User: The target is an RES domain-containing protein from Limimaricola, possibly just one domain of it: MTRRAEFLRPFAGRFWRICVEGIDPLSTVTSPEGRFHHDGQPALYASLSPEGAGVALASYVTPEDPPRLVWPLDLATTALADLRRARICTGLGIDPDDLVARRAMDRAAGRPARSWRASDRLRDLGATGAIYPSRKSPEHAHLVLFAATGLRCAGPPRAWRLPRA

The starting design is an 86-residue minibinder: SPEPRDYLRRMLYKAIIRLRSEGRLEAALQAAGLAPEDIERIQAPDTEAAADALLDALERKGIDVMAFIEANGLDLDDDFGPSPKE

Modelled complex:
């Protein structure tokens, strides 16, 4: 069995994405960089729960922001890495500490983010995406996709409300 | 270069949101020794304008942006890293 086929698996499941109203939930991000993309590489981020999606956003939304919607999404993909599992990380040559490394200090200094080592490796291996642990909250996990292929809306969105401080 | 300055502005945007939500923004600005007119501008409701004003004020005082963020105990790294406007 090849190393790729053992660790990059077909996957089907439900995820949640929070988007500003009017943004297509099936579109890849427009920012030039994030945790698992740089130089305008395609990426789409979602979470294994609507609560986890909220954790990922809460640090930088304000009451003055446009309304956001929570979209339920269904994924059917061919080569997903579940990086919550140490065996998968080891098998793919990924340091699990890179997945949750702080990005801000390196990026402010013009250095590449440690997490890009993981996503660059995955993209080179032909992964369609990965599940990874939340840095902000260890009980949550997130999805990154390197293309929107295999993703569809599972139902109507709901209004997302920022939890009160 | 516009890339480093734009990144620092985005970090200050997040810092302002966090400090406002914790009720600590004015105290943080005073502790940094910013002029009263700068503090007033940075407390404006337009968070993008406030981030620009804070960046300018820190530069005038010779205060490193990441040092300001660390001094206020802020961890601004996120799980995704997309733009705040997405």
């Amino acid at each position: 069995m090849t190393r790729r086929a053992e660790f990059l698996r077909p996957f089907a499941g439900r995820f949640w994405r929070i988007c500003v109203e009017g943004i297509d939930p099936l579109s890849t991000v427009t920012s030039p960089e994030g945790r698992f993309h740089h130089d305008g590489q395609p990426a789409l981020y979602a979470s294994l729960s609507p609560e986890g999606a909220g954790v990922a956003l809460a640090s930088y939304v304000t009451p003055e922001d446009p309304p956001r919607l929570v979209w339920p999404l269904d994924l059917a993909t061919t080569a997903l890495a579940d990086l919550r599992r140490a065996r998968i990380c080891t098998g793919l040559g990924i340091d699990p500490d890179d997945l949750v490394a702080r990005r801000a200090m390196d990026r402010a200094a013009g250095r590449p983010a440690r997490s890009w080592r993981a996503s660059d490796r995955l993209r080179d291996l032909g992964a369609t995406g990965a599940i990874y642990p939340s840095r902000k909250s260890p009980e949550h996990a997130h999805l990154v996709l390197f293309a929107a292929t295999g993703l569809r809306c599972a139902g109507p969105p709901r209004a997302w409300r920022l939890p009160r401080a | 270069s516009p890339e480093p300055r734009d990144y620092l502005r985005r970090m200050l945007y997040k810092a302002i949101i966090r400090l406002r939500s914790e009720g600590r923004l004015e105290a943080a600005l005073q502790a940094a020794g910013l002029a009263p007119e700068d503090i007033e501008r940075i407390q404006a409701p337009d968070t993008e304008a406030a981030a620009d004003a804070l960046l300018d004020a820190l530069e005038r005082k010779g205060i490193d942006v990441m040092a300001f963020i660390e001094a206020n105990g802020l961890d601004l790294d996120d799980d995704f890293g997309p733009s705040p406007k997405e």

Where do they meet?

Expert: All structures and binding effects here are computed predictions, not laboratory measurements. The binder's first and fifth helices rest on the target helix bearing A104 and A108, and the first also reaches target Y60 and T62. The binder's acidic tail runs past target R35, R102, R103, R135 and K136, and ends near target T30.

User: What happens with Y7E, S21F and D77A as the first step?

Expert: Together they are predicted to diminish binding sharply, so the start remains the incumbent, the best design so far. Binder Y7 lies against target A104, R107 and A108, while D77 pairs with target R102 and hydrogen-bonds to the backbone of R103 and A104. Binder S21 has no stable contact. The variant cannot be placed reliably, and no single replacement can be blamed.

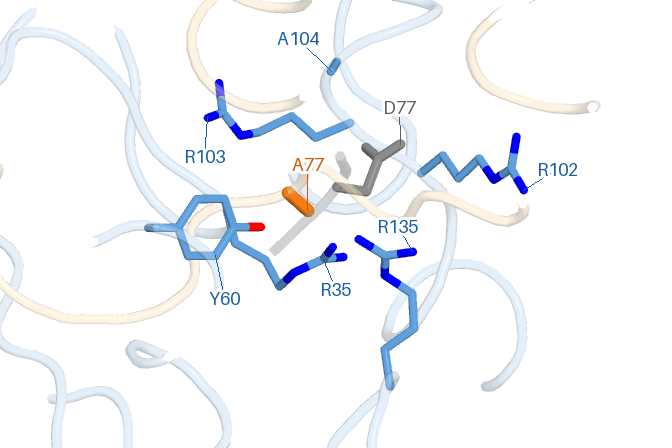
D77A, with the old side chain gray, the new one orange, and target residues including R102, R103 and A104 blue. Only one of the repeated predictions is pictured each time, with dashes for its possible hydrogen bonds; the discussion ignores those that don't recur across predictions.

User: What about I17L, L76E and D79L?

Expert: This variant is less likely to bind, by the model, and its position is uncertain. Binder I17 touches target T62 and L76 has no regular partner, but D79 hydrogen-bonds to target S134, H142 and the backbone of R135 and K136. A leucine side chain cannot make those bonds, which may contribute.

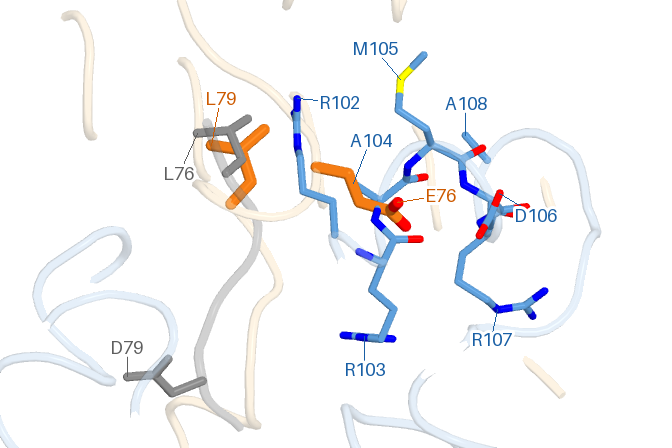
D79L and L76E overlaid on the incumbent's pose, with target R102 through A108.

User: And M66W, D77K and D79H?

Expert: The set is predicted to be deleterious, and no dependable complex emerges. Binder M66 normally sits against target A104, M105 and A108. Extra bulk there could matter, as could losing both aspartates or putting lysine beside target R102.

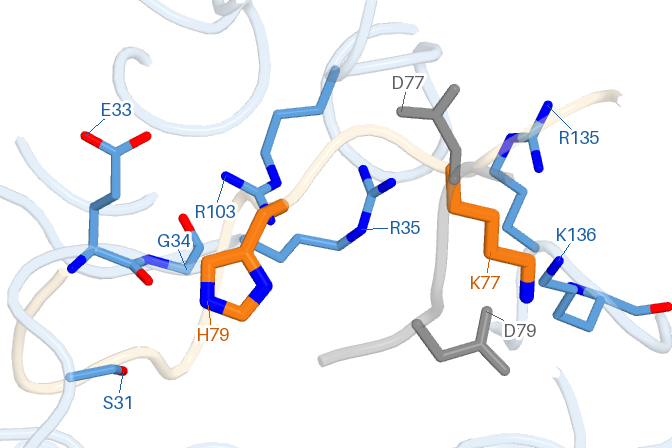
D79H and D77K overlaid on the incumbent's pose, with target R35, R103, R135 and K136.

User: How do L8D, E70Q and E86D fare?

Expert: They are predicted to diminish binding. In the incumbent, L8 touches target A108, E70 forms a salt bridge with target R102, and E86 bonds to target T30 and S31. Without a trustworthy structure for the variant, it is unclear which change matters.

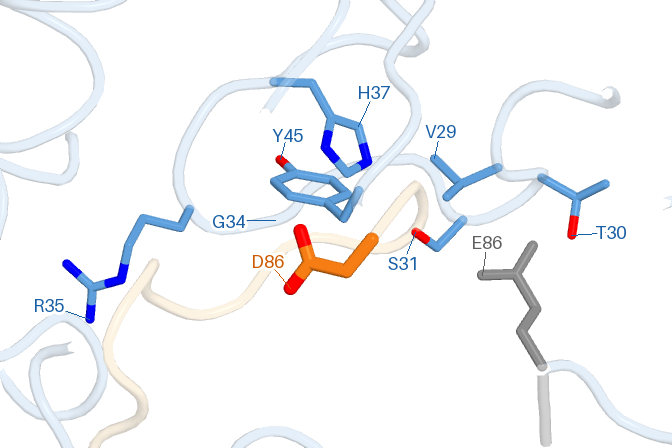
E86D overlaid on the incumbent's pose, with target V29, T30 and S31.

User: What does I17L do alone?

Expert: It is predicted to be neutral, so I17 stays. Leucine meets target T62 just as isoleucine does. This suggests that the earlier loss involving I17L owes more to L76E, D79L or both.

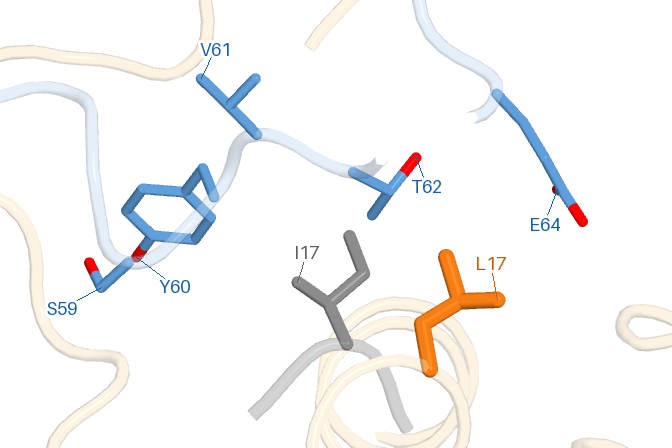
I17L beside target Y60, T62 and E64.

User: What of S21M, D78W and D79W?

Expert: Binding becomes less likely, by the model, with no clear docking arrangement. Binder S21 has no lasting contact to lose, but D78 leans on target Y60 and D79 bonds to target S134 and H142. Two tryptophans plausibly fit poorly in place of these small acids.

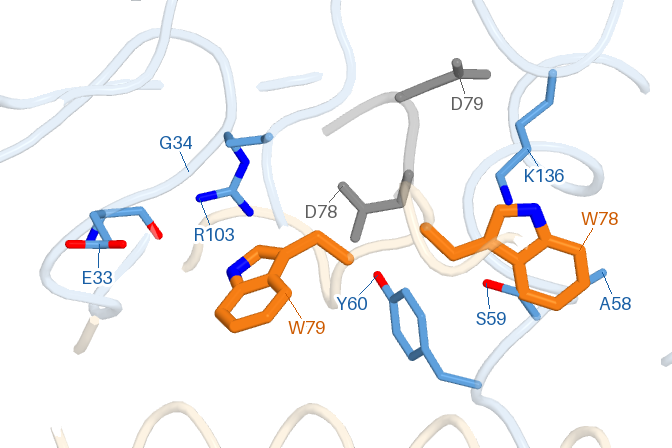
D79W and D78W overlaid on the incumbent's pose, with target Y60, R103 and K136.

User: And K14F?

Expert: K14F is predicted to boost binding and enters the incumbent. Both side chains lie against target Y60 from the first helix, but phenylalanine probably offers the tyrosine ring a better nonpolar surface. Elsewhere, binder D77 gains a salt bridge to target R35, while D75 loses one to target R102.

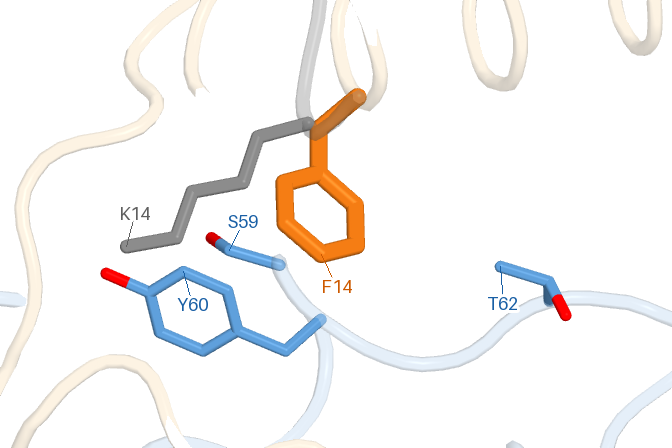
K14F with target S59, Y60 and T62.

User: How does D78Q compare?

Expert: It is predicted to be deleterious. Binder D78 contacts target Y60 and, through its backbone, target R35, whereas the variant has no reliable placement. With target R35 and R103 nearby, the negative charge may be what is missed.

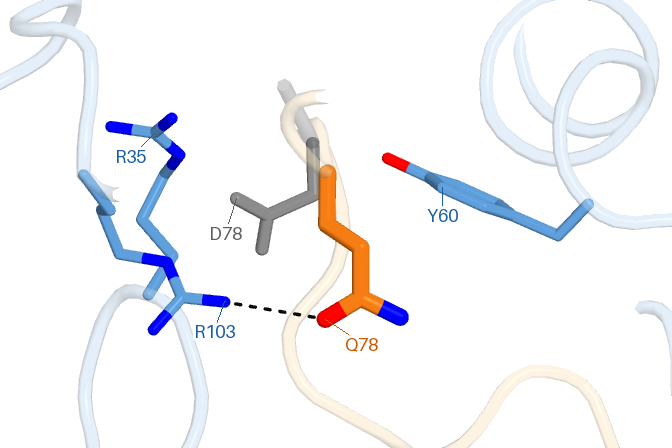
D78Q among target R35, Y60 and R103.

User: What follows from F14D?

Expert: This replacement is predicted to diminish binding, so F14 stays. Aspartate only grazes target Y60, consistent with this position needing enough nonpolar surface to cover the ring.

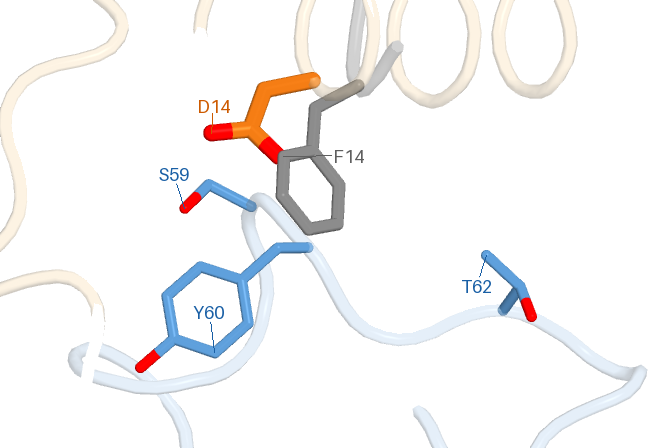
F14D with target S59, Y60 and T62.

User: And E86Q, at the tail's tip?

Expert: The predicted effect is neutral, and E86 remains. Glutamine keeps the contacts with target V29 and T30 and adds backbone bonds involving target V20 and T28. The side-chain charge seems dispensable, and extra contacts need not bring a gain.

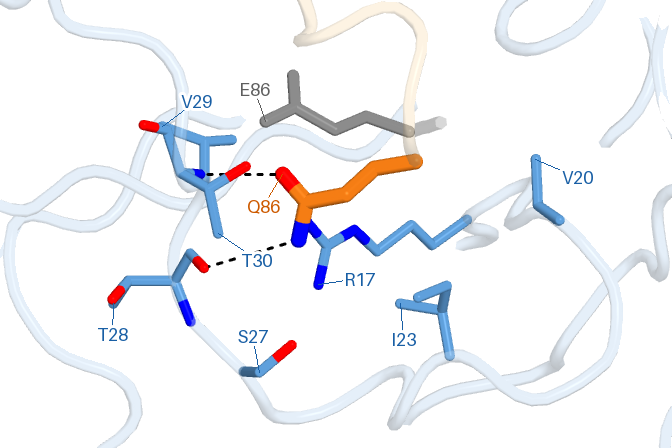
E86Q near target V20, T28, V29 and T30.

User: What about D75Q?

Expert: By the model, D75Q makes the design less likely to bind. Binder D75 forms salt bridges with target R135 and K136, whereas glutamine merely brushes target S59. Here the charge does appear to matter.

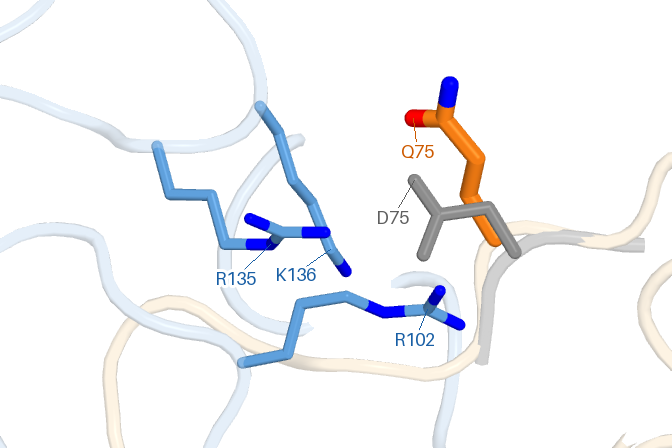
D75Q with target R102, R135 and K136.

User: How does Y7F do?

Expert: It is predicted to be beneficial and is carried forward. The ring still rests on target A104, R107 and A108, while the hydroxyl's bond to target R103 disappears. The ring seems to be the useful part, though the contacts do not explain the gain.

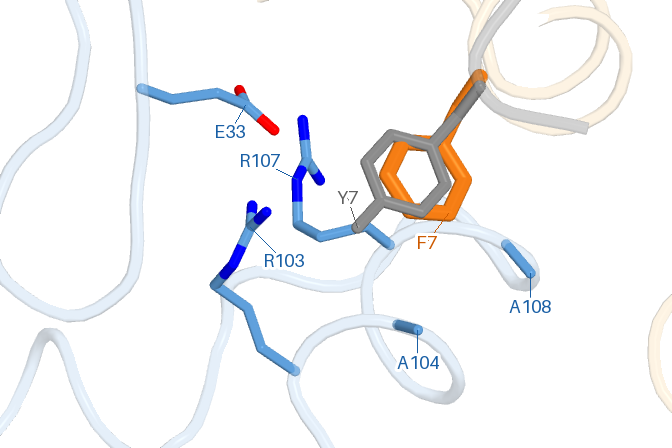
Y7F with target R103, A104, R107 and A108.

User: What do A67E, S83N and K85R change?

Expert: This step is predicted to be neutral and is not kept. Binder position 67 stays without a consistent partner, N83 gains a hydrogen bond to target T30, and R85, like the lysine, only skims the target near V20.

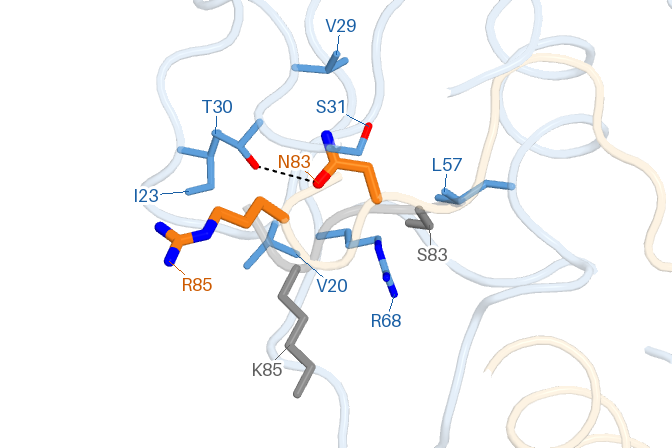
K85R and S83N with target V20, I23 and T30.

User: And L8F, T47K and E70A?

Expert: That combination is predicted to be strongly deleterious. Binder F8 still touches target A108, and K47 gains a salt bridge to target D65, but A70 gives up the bridge to target R102. That loss or the larger ring could be responsible, and the step does not separate them.

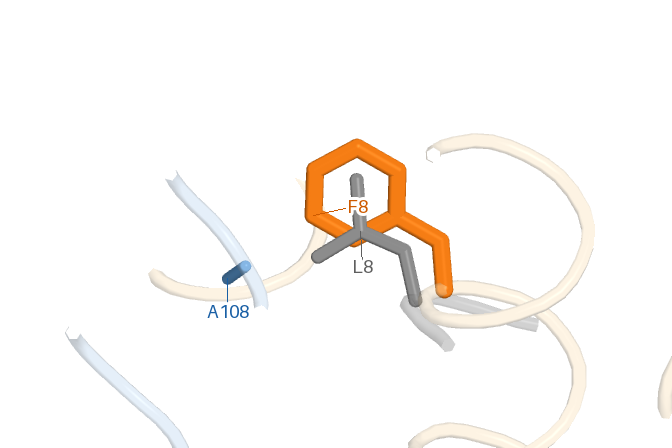
L8F beside target A108.

User: What happens with F80Y, P82Y and S83D?

Expert: They are predicted to boost binding, and all three join the incumbent. Binder Y80 keeps its place among target Y45, A46, A56 and H142, adding hydrogen bonds to target S47 and the A46 backbone. The other two positions previously make only glancing contact. Now Y82 lies on target Y60, and D83 bonds to the backbone of target T30 and S31, a role that suits a carboxylate. Binder K85 also engages target V20, I23 and S27. A better seated tail may explain the shared gain.

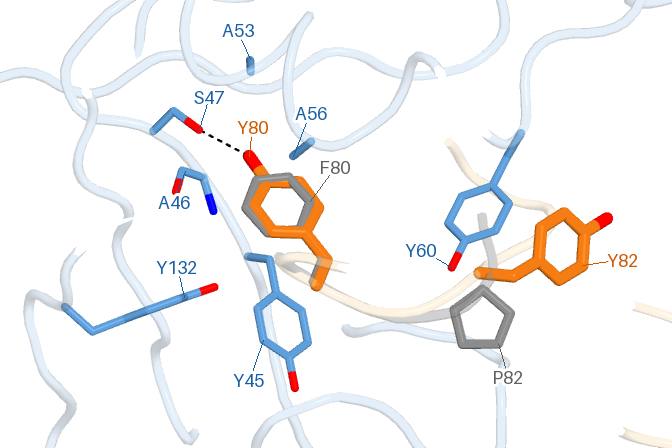
F80Y and P82Y with target Y45, A46, S47 and Y60.

User: What does D78W do by itself?

Expert: The design is far less likely to bind, by the model. Tryptophan still touches target Y60 and adds S59, but loses the aspartate's hydrogen bond to Y60 and salt bridge to target R103. As with D78Q, the inference is that this position needs its charge.

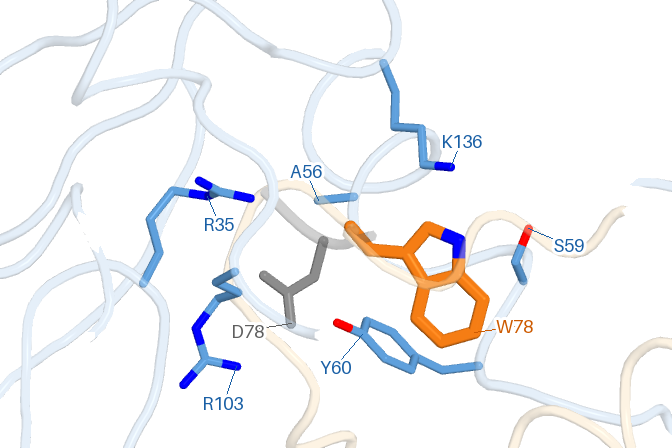
D78W with target R35, S59, Y60 and R103.

User: And D77V?

Expert: It is predicted to diminish binding greatly, leaving no convincing bound structure. Binder D77 pairs with target R102 and accepts backbone hydrogen bonds from target R103 and A104, at the start of a helix. Aspartate is well suited to capping such a helix end, and valine can fill neither role, which probably explains the drop.

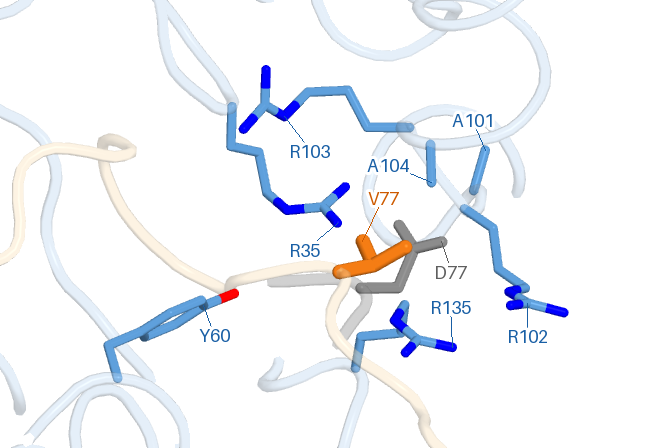
D77V with target R102, R103, A104 and R135.

User: How about P4Q, I17K and Y80F?

Expert: The trio is predicted to be beneficial and is kept. Binder Q4 hydrogen-bonds to the backbone of target A108, which proline hardly reaches. Binder K17 retains the contact with target T62, adding a salt bridge to target D65 and a bond to the Y60 backbone. Binder F80 stays in its pocket without the hydroxyl's bonds. Those bonds thus seem inessential, though each replacement's own effect is unknown.

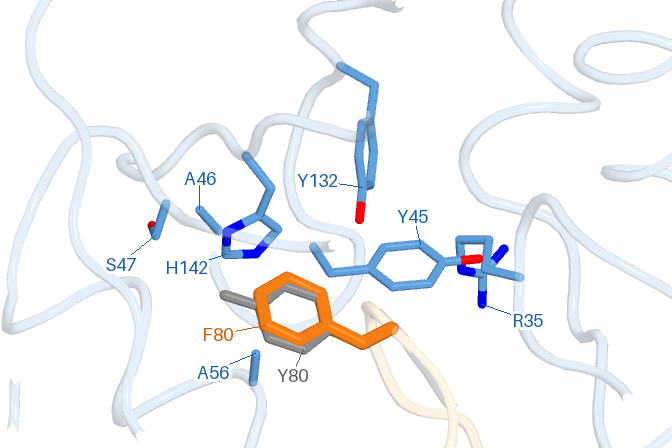
Y80F among target Y45, A46, S47, A56 and H142.

User: Which design is best overall, and what does this target want?

Expert: The best carries P4Q, Y7F, K14F, I17K, P82Y and S83D, and by the model it is far more likely to bind than the start: SPEQRDFLRRMLYFAIKRLRSEGRLEAALQAAGLAPEDIERIQAPDTEAAADALLDALERKGIDVMAFIEANGLDLDDDFGYDPKE

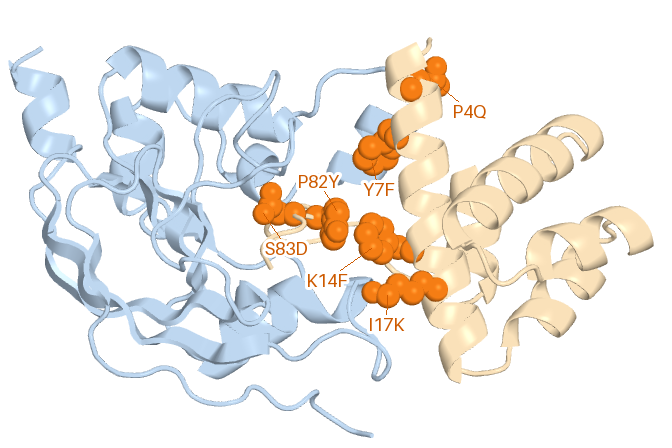
The final complex, with the target pale blue, the binder pale orange, and side chains that differ from the start as orange spheres.

The predictions favor an acidic tail along the target's basic patch. Single replacements support binder D75 facing target R135 and K136, D77 at target R102 through A104, and D78 between target Y60 and R103. Binder D79, bonded to target S134 and H142, and E70, paired with target R102, also look worth keeping, though they change only in combinations.

Around that core, they favor phenylalanine at binder position 7 against the target's A104 helix and at position 14 against target Y60, with binder L8 and M66 left as nonpolar partners for target A108. Grouped replacements support an aromatic ring at binder position 80, Y82 on target Y60, D83 at target T30 and S31, Q4 near target A108, and K17 near target D65. Binder position 86 accepts glutamate or glutamine. The predictions argue against an acid at binder position 14 and, above all, against trading the tail's central aspartates for uncharged or bulky side chains.